# Mutating a minibinder against a Bacillus haynesii integrase

A tyrosine near the C-terminus of the target sequence marked one edge of the binding site, beside a stretch of leucine-rich helices and loops. The target was a site-specific integrase from Bacillus haynesii, possibly a single domain of it, and the binder was a 65-residue, three-helix miniprotein. All structures and outcomes here were computed, not measured, and real binding may differ.

Target sequence: MLKTKKFLGRRATDQEIKILLSLLDLTDFVQLRDATALLLMYKTGMRVGMLANLKEEHIDFNGELLRLTGEIVKNREPLLLPFDETLAQLLSVLVNKNDEIRRTYKKDNKFVFLTKYGNQIATGPSNNNIQKRLNRYAREYGLRI

Starting binder: MLREEGEKLIKEITEAQEKRAKYLNDKGRKFFEEQLKKTRERMKNAAGNIEAKLFLQIQASIVKI

Here is the predicted structure of the unmutated complex.
């Protein structure tokens, strides 16, 4: 299944996405989070705004799907978005790392995508912009588009 | 040492990345090689070996996308 959707500020090919994902260091929290976000957007088409609002209650690991209901879908029809084993592993590791971060910084939230200080990620042009970081990774590692 | 699964995964990742090397500049290729070296070092430690194997499994799945 080919994805040529625009979510890096321009249309990215499947090959460019795969290369970027393969360069990320999964032992670094910020890069683990960004890899999870990139793969989730690539597989489901989810935009960064919805990512920022994703909570642990939306992840059904046993059913291998995201259950997007209520406020996150802005009063639209519920969405059930299947995920594969790779994304399930990334989500599981990320959720466990999130628990550690929230304990360290004494945060009381349930968001899946956190800053390194345990707060919900930003969705605009401010700091913690995932798309801006993904573009920076591509430039720094010398991807030739 | 019986790290056969870990070395198999590293081989798969390396082969996939070699096919992609033409899309990287020298800096990107160097970063890829440095990350593989770090992963091998993590595999030498008992605690790091478990985590490194998990991340290798995830990374191998990513390159097969």
């Amino acid at each position: 299944m080919l994805k040529t959707k625009k979510f890096l500020g321009r249309r990215a090919t499947d090959q460019e996405i795969k290369i970027l994902l393969s360069l990320l260091d999964l032992t670094d929290f910020v890069q683990l989070r960004d890899a999870t976000a990139l793969l989730l957007m690539y597989k489901t088409g989810m935009r960064v705004g919805m990512l920022a609002n994703l909570k642990e209650e939306h992840i059904d690991f046993n059913g291998e799907l995201l259950r997007l209901t209520g406020e996150i879908v802005k009063n639209r029809e519920p969405l059930l978005l299947p995920f594969d084993e790779t994304l399930a592993q990334l989500l599981s590791v990320l959720v466990n790392k999130n628990d550690e971060i929230r304990r360290t910084y004494k945060k009381d939230n349930k968001f899946v995508f956190l800053t390194k200080y345990g707060n919900q990620i930003a969705t605009g042009p401010s700091n913690n912009n995932i798309q801006k970081r993904l573009n920076r990774y591509a430039r720094e590692y010398g991807l030739r588009i | 040492m019986l790290r056969e699964e870990g070395e198999k995964l590293i081989k798969e990742i390396t082969e996939a990345q070699e096919k992609r090397a033409k899309y990287l500049n020298d800096k990107g290729r160097k970063f890829f090689e440095e990350q593989l070296k770090k992963t091998r070092e993590r595999m030498k430690n008992a605690a790091g070996n478990i985590e490194a194997k998990l991340f290798l499994q995830i990374q191998a799945s990513i390159v097969k996308i």

Each round mutated the parent sequence, meaning the best design so far, and was compared with it. Mutated positions always belong to the binder.

## Round 1: K to D at position 27, F to Y at 55, I to P at 58

K27 grazed target E140, F55 lay against target L26, T27 and V93, and I58 against target L26, Q89 and L90. Together the mutations were predicted to destabilize the complex. No reliable binding mode emerged. Proline may have disrupted helix 3, but its effect could not be separated from the others.

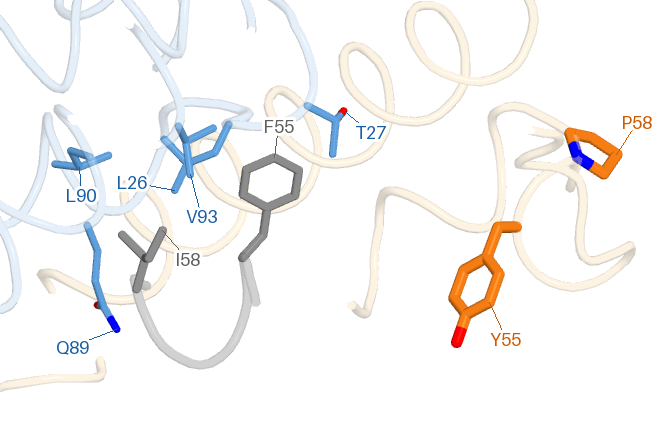
F to Y at 55 and I to P at 58, overlaid on the parent pose near target L26, T27, Q89, L90 and V93, with old side chains gray, new ones orange and target residues blue. Each close-up shows one of several predicted models, with close polar atoms joined by dashes; the description keeps to bonds found in a majority of the models.

## Round 2: E to D at position 51

E51, in helix 3, formed a salt bridge with target K97. Predicted affinity stayed about level, and the parent sequence remained. The shorter aspartate made no lasting contact, while binder N25 gained hydrogen bonds to the backbone of target E140 and Y141, perhaps offsetting the loss.

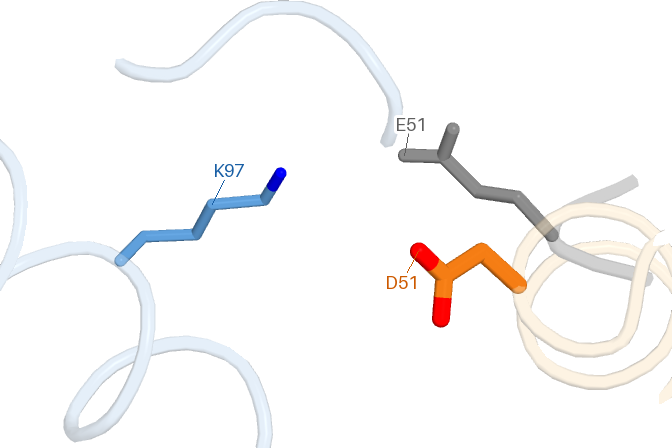
E to D at 51, with target K97.

## Round 3: F to L at position 55

F55 rested on target L26, T27 and V93. Leucine was predicted to stabilize the complex, and this variant became the parent sequence. L55 kept L26 and T27, and binder N25 engaged target E140 and Y141. A smaller hydrophobic side chain may have let the binder settle more closely.

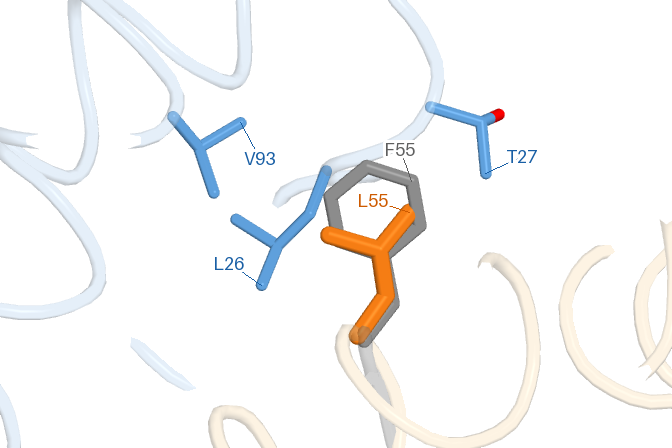
F to L at 55, with target L26, T27 and V93.

## Round 4: S to H at position 61

S61, late in helix 3, touched target T86. The mutation left predicted affinity essentially unchanged and was not kept. Histidine added a hydrogen bond to T86, but the binder shifted and its N25 lost hold of target E140 and Y141. Gains and losses apparently balanced.

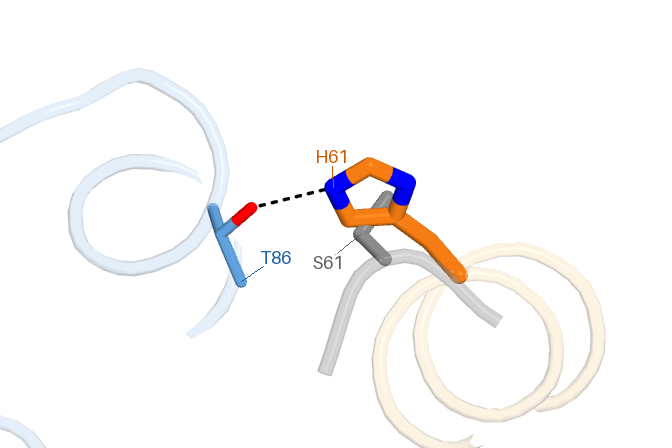
S to H at 61, with target T86.

## Round 5: L to H at position 54

L54, in helix 3, only brushed target V93. With histidine, predicted affinity fell. H54 grazed target Q89 and V93, while binder K38 lost its salt bridge to target D25 and binder Q59 its hydrogen bond to target S22. A polar ring probably suited the valine's neighborhood less well.

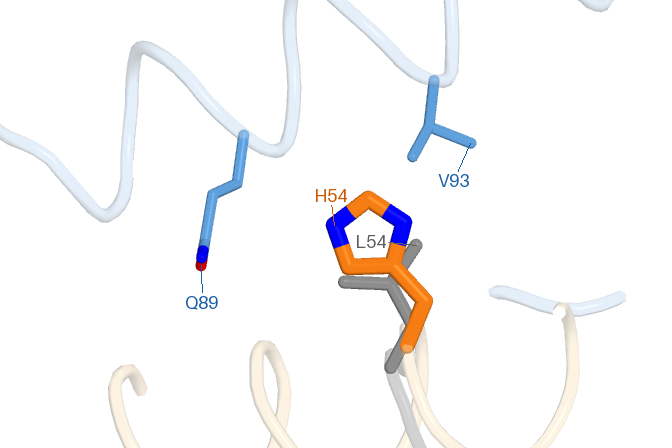
L to H at 54, with target Q89 and V93.

## Round 6: L to W at position 55

L55 sat against target L26 and T27. Tryptophan was predicted to destabilize the complex. It retained only L26, and neighboring contacts rearranged, with target Q89 passing from binder I58 to L54. As in round 3, the smaller side chain seemed to fit better.

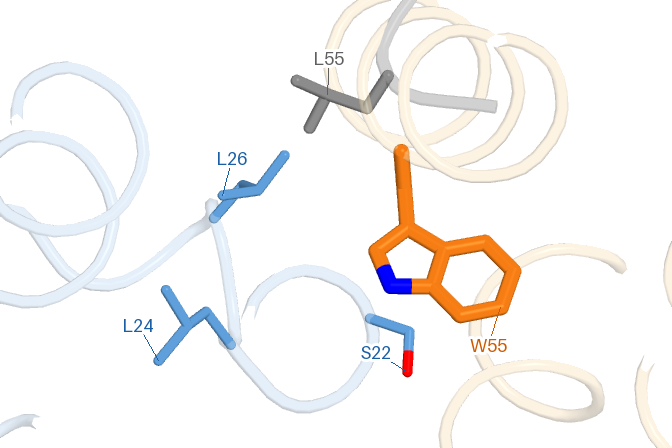
L to W at 55, with the earlier binder overlaid on the new pose near target S22, L24 and L26.

## Round 7: I to T at position 62

I62, near the end of helix 3, covered target L21 and S22. Predicted affinity dropped with threonine, and the binder could no longer be placed with confidence. Threonine is branched like isoleucine but smaller and polar, so the target leucine probably needed more hydrophobic cover.

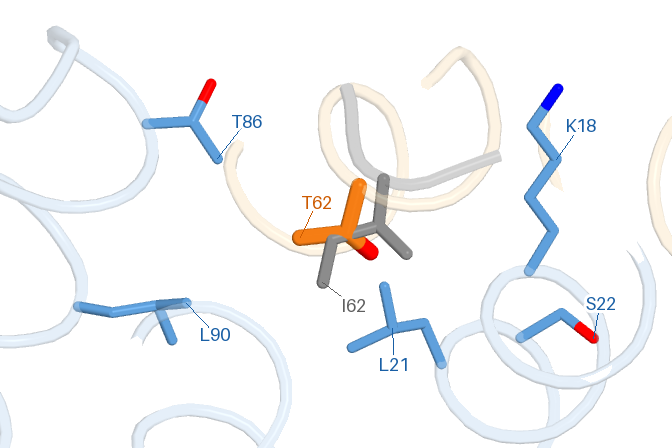
I to T at 62, with target K18, L21, S22, T86 and L90.

## Round 8: I to V at position 58

I58 nestled among target L26, Q89 and L90. Shortening it was predicted to destabilize the complex. Valine reached the same partners, and binder L54 and L55 even gained contacts, so contacts alone did not explain the result. The missing carbon may have left the space less well filled.

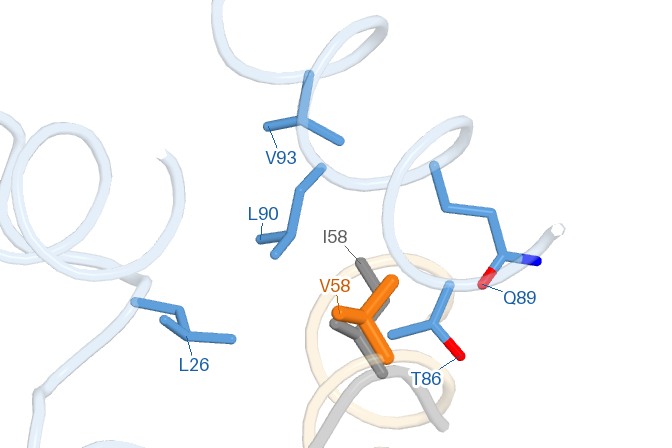
I to V at 58, with target L26, T86, Q89, L90 and V93.

## Round 9: L to W at position 24, Q to S at 35, I to V at 62

Loop residue L24 touched target L23, Q35 in helix 2 hydrogen-bonded to the backbone of target L24 and leaned on D25, and I62 met target L21 and S22. The combination lowered predicted affinity. W24 kept L23 and added a backbone hydrogen bond to target R144, but S35 lost its hydrogen bond and V62 lost S22. Binder N25 also moved from target E140 and Y141 to G142. No single mutation could be blamed.

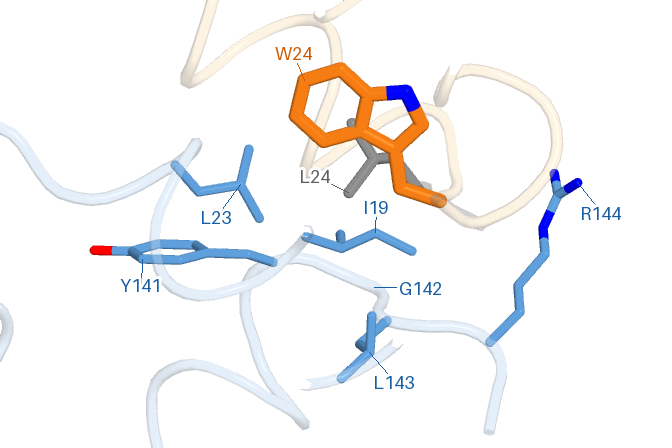
L to W at 24, with target I19, L23, Y141, G142, L143 and R144.

## Round 10: E to D at position 51, with L55 present

E51 still paired with target K97. This time predicted affinity fell. Aspartate scarcely reached the lysine, and binder Q59 lost its hydrogen bond to target S22. The N25 bonds gained in round 2 were already present in this parent sequence, so they perhaps offered no fresh compensation.

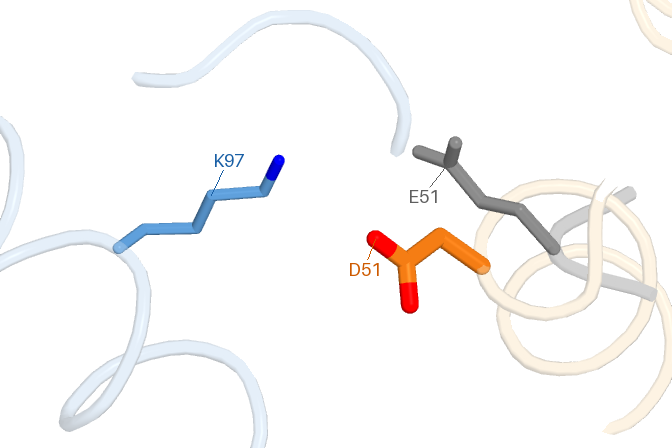
E to D at 51, with target K97.

## Round 11: F to L at position 31, A to P at 47, I to M at 65

F31, in helix 2, lay on target D25 and Y141, loop residue A47 had no lasting contact, and terminal I65 packed against target K18 and made a backbone hydrogen bond to it. Predicted affinity rose, and all three mutations entered the parent sequence. L31 kept Y141, P47 stayed clear of the target, and M65 held K18 while reaching target L39. Binder L54 and L55 closed onto target V93, although the polar links from binder K38 and Q59 disappeared. Better hydrophobic packing or a stiffer loop may have helped, but no mutation was tested alone.

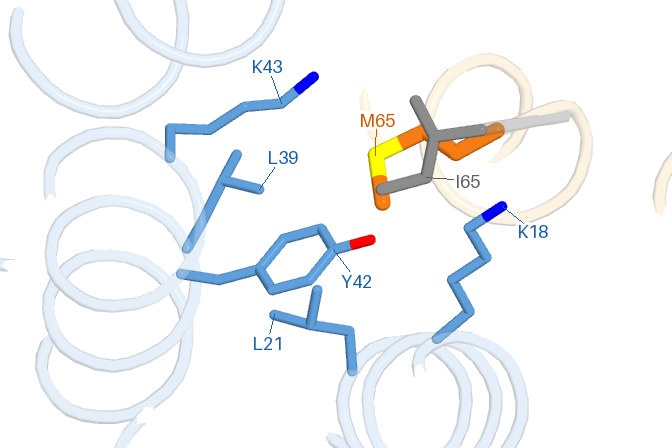
I to M at 65, with target K18, L21, L39, Y42 and K43.

## Round 12: L to F at position 24

L24 contacted target L23 and L143. The aromatic replacement was predicted to destabilize the complex. F24 exchanged L143 for target I19, and binder N25 lost its hydrogen bond to target E140. A bulky ring may have displaced this loop, as tryptophan perhaps did in round 9.

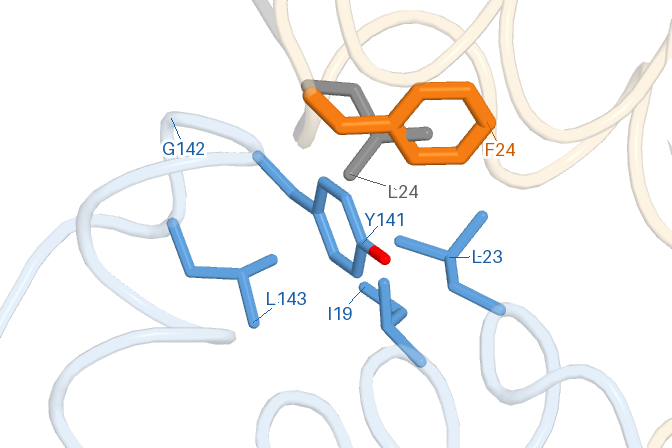
L to F at 24, with target I19, L23, Y141, G142 and L143.

## Round 13: Q to E at position 57

Q57, in helix 3, had no persistent partner on the target. Predicted affinity declined with glutamate. E57 found no partner either, yet binder N25 let go of target E140 and Y141, while binder K38 regained target D25. Local contacts did not account for this distant effect.

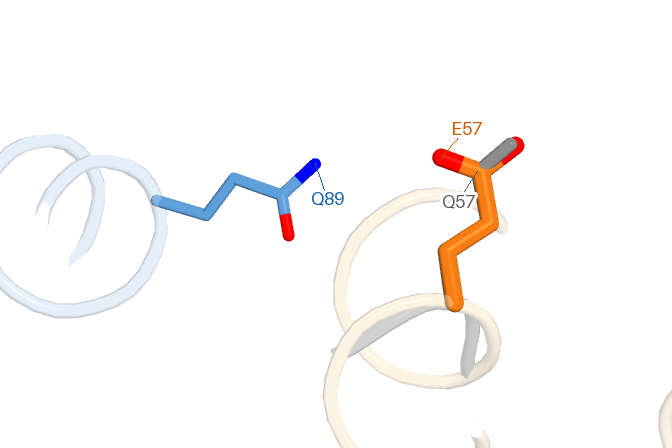
Q to E at 57, with target Q89.

## Round 14: Y to M at position 23

Y23, at the end of helix 1, spanned target Q15 and I19. Methionine lowered predicted affinity. It touched only I19, suggesting that a flexible chain covered this surface less effectively than tyrosine's ring.

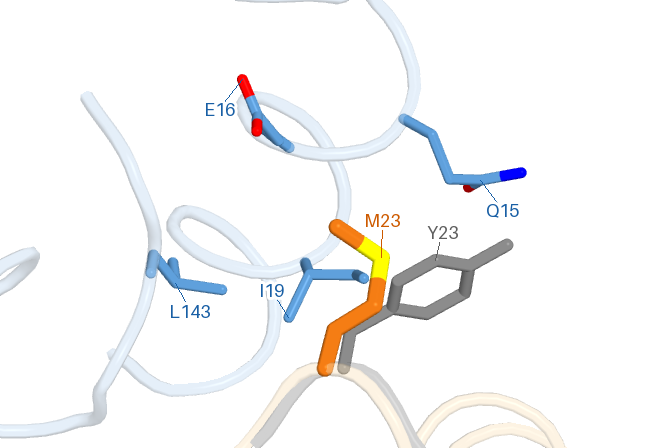
Y to M at 23, with target Q15, E16, I19 and L143.

## Round 15: Y to W at position 23, L to E at 55, I to L at 62

Y23 rested on target Q15 and I19, L55 on target L26, T27 and V93, and I62 on target L21 and S22. The set was predicted to destabilize the complex. W23 kept both partners, L62 exchanged S22 for target T86, and E55 only grazed L26 and T27. Placing a charge on a largely hydrophobic patch was a plausible but unisolated cause.

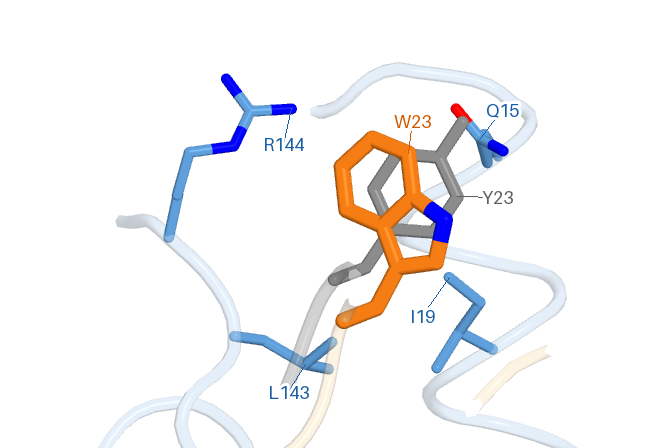
Y to W at 23, with target Q15, I19, L143 and R144.

## Round 16: G to Y at position 28

G28, early in helix 2, lightly touched target L23 and Y141. Predicted affinity fell sharply, and no dependable bound arrangement remained. Glycine probably allowed a close approach that left no room for a ring.

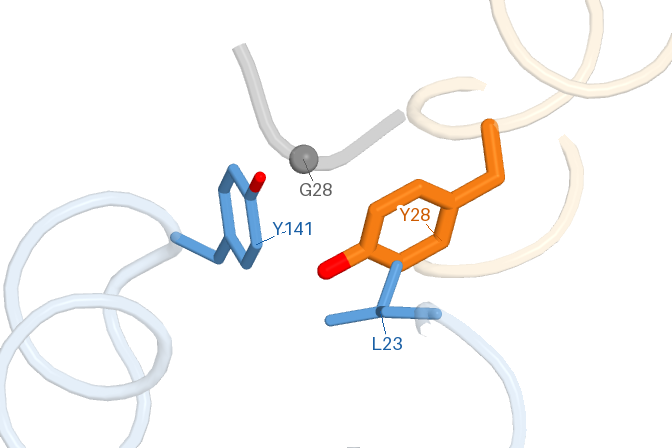
G to Y at 28, overlaid on the parent pose near target L23 and Y141.

## Round 17: R to M at position 20

R20, in helix 1, lay against target K18 and I19. Methionine was predicted to stabilize the complex greatly and was kept. M20 retained both partners and added target S22, while binder M65 gained target L21. Removing a positive charge beside the lysine, while keeping a long chain for packing, probably outweighed binder L24 losing target L143 and binder E51 approaching the like-charged target E100.

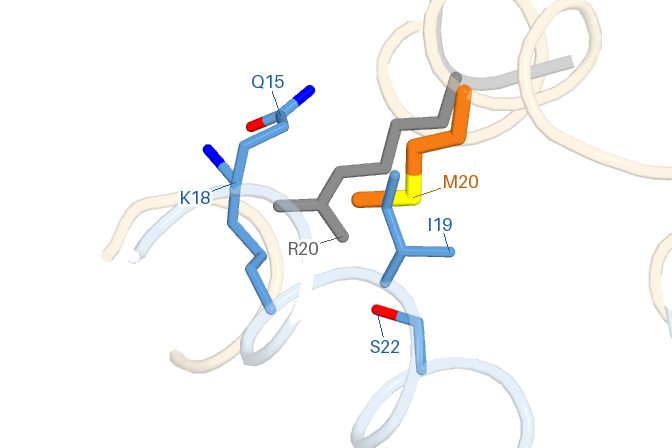
R to M at 20, with target Q15, K18, I19 and S22.

## What the predictions favored

The round 17 design was the best overall, with a confidently modelled interface and far higher predicted affinity than the start. It carried M20, L31, P47, L55 and M65.

Final binder: MLREEGEKLIKEITEAQEKMAKYLNDKGRKLFEEQLKKTRERMKNAPGNIEAKLLLQIQASIVKM

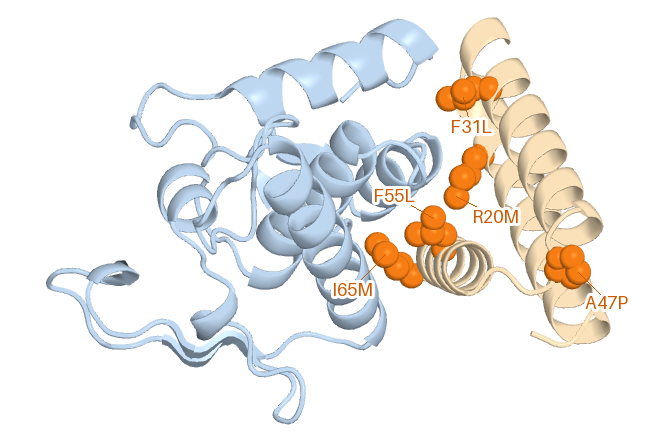
The final complex, with the target pale blue, the binder pale orange and side chains that differ from the start as orange spheres.

The predictions favored a hydrophobic face on binder helix 3: leucine at 54 and 55 over target V93, L26 and T27, and isoleucine at 58 and 62 against target L26, L90 and L21. Polar replacements at 54 and 62, shortening at 58 and large rings at 55 were disfavored. Methionine at 65 extended this face to target L39, though its own contribution was not isolated.

Beside target K18 and I19, the predictions preferred uncharged methionine to arginine at binder position 20, and tyrosine to methionine at 23. Near target L23 and Y141, they favored leucine over aromatic residues at 24 and glycine over tyrosine at 28, with N25 hydrogen-bonding to the target backbone. Glutamate at 51 was long enough to pair with target K97. Overall, this target was predicted to want closely fitted hydrophobic side chains, without extra bulk in tight spaces or a positive charge at 20 next to its K18.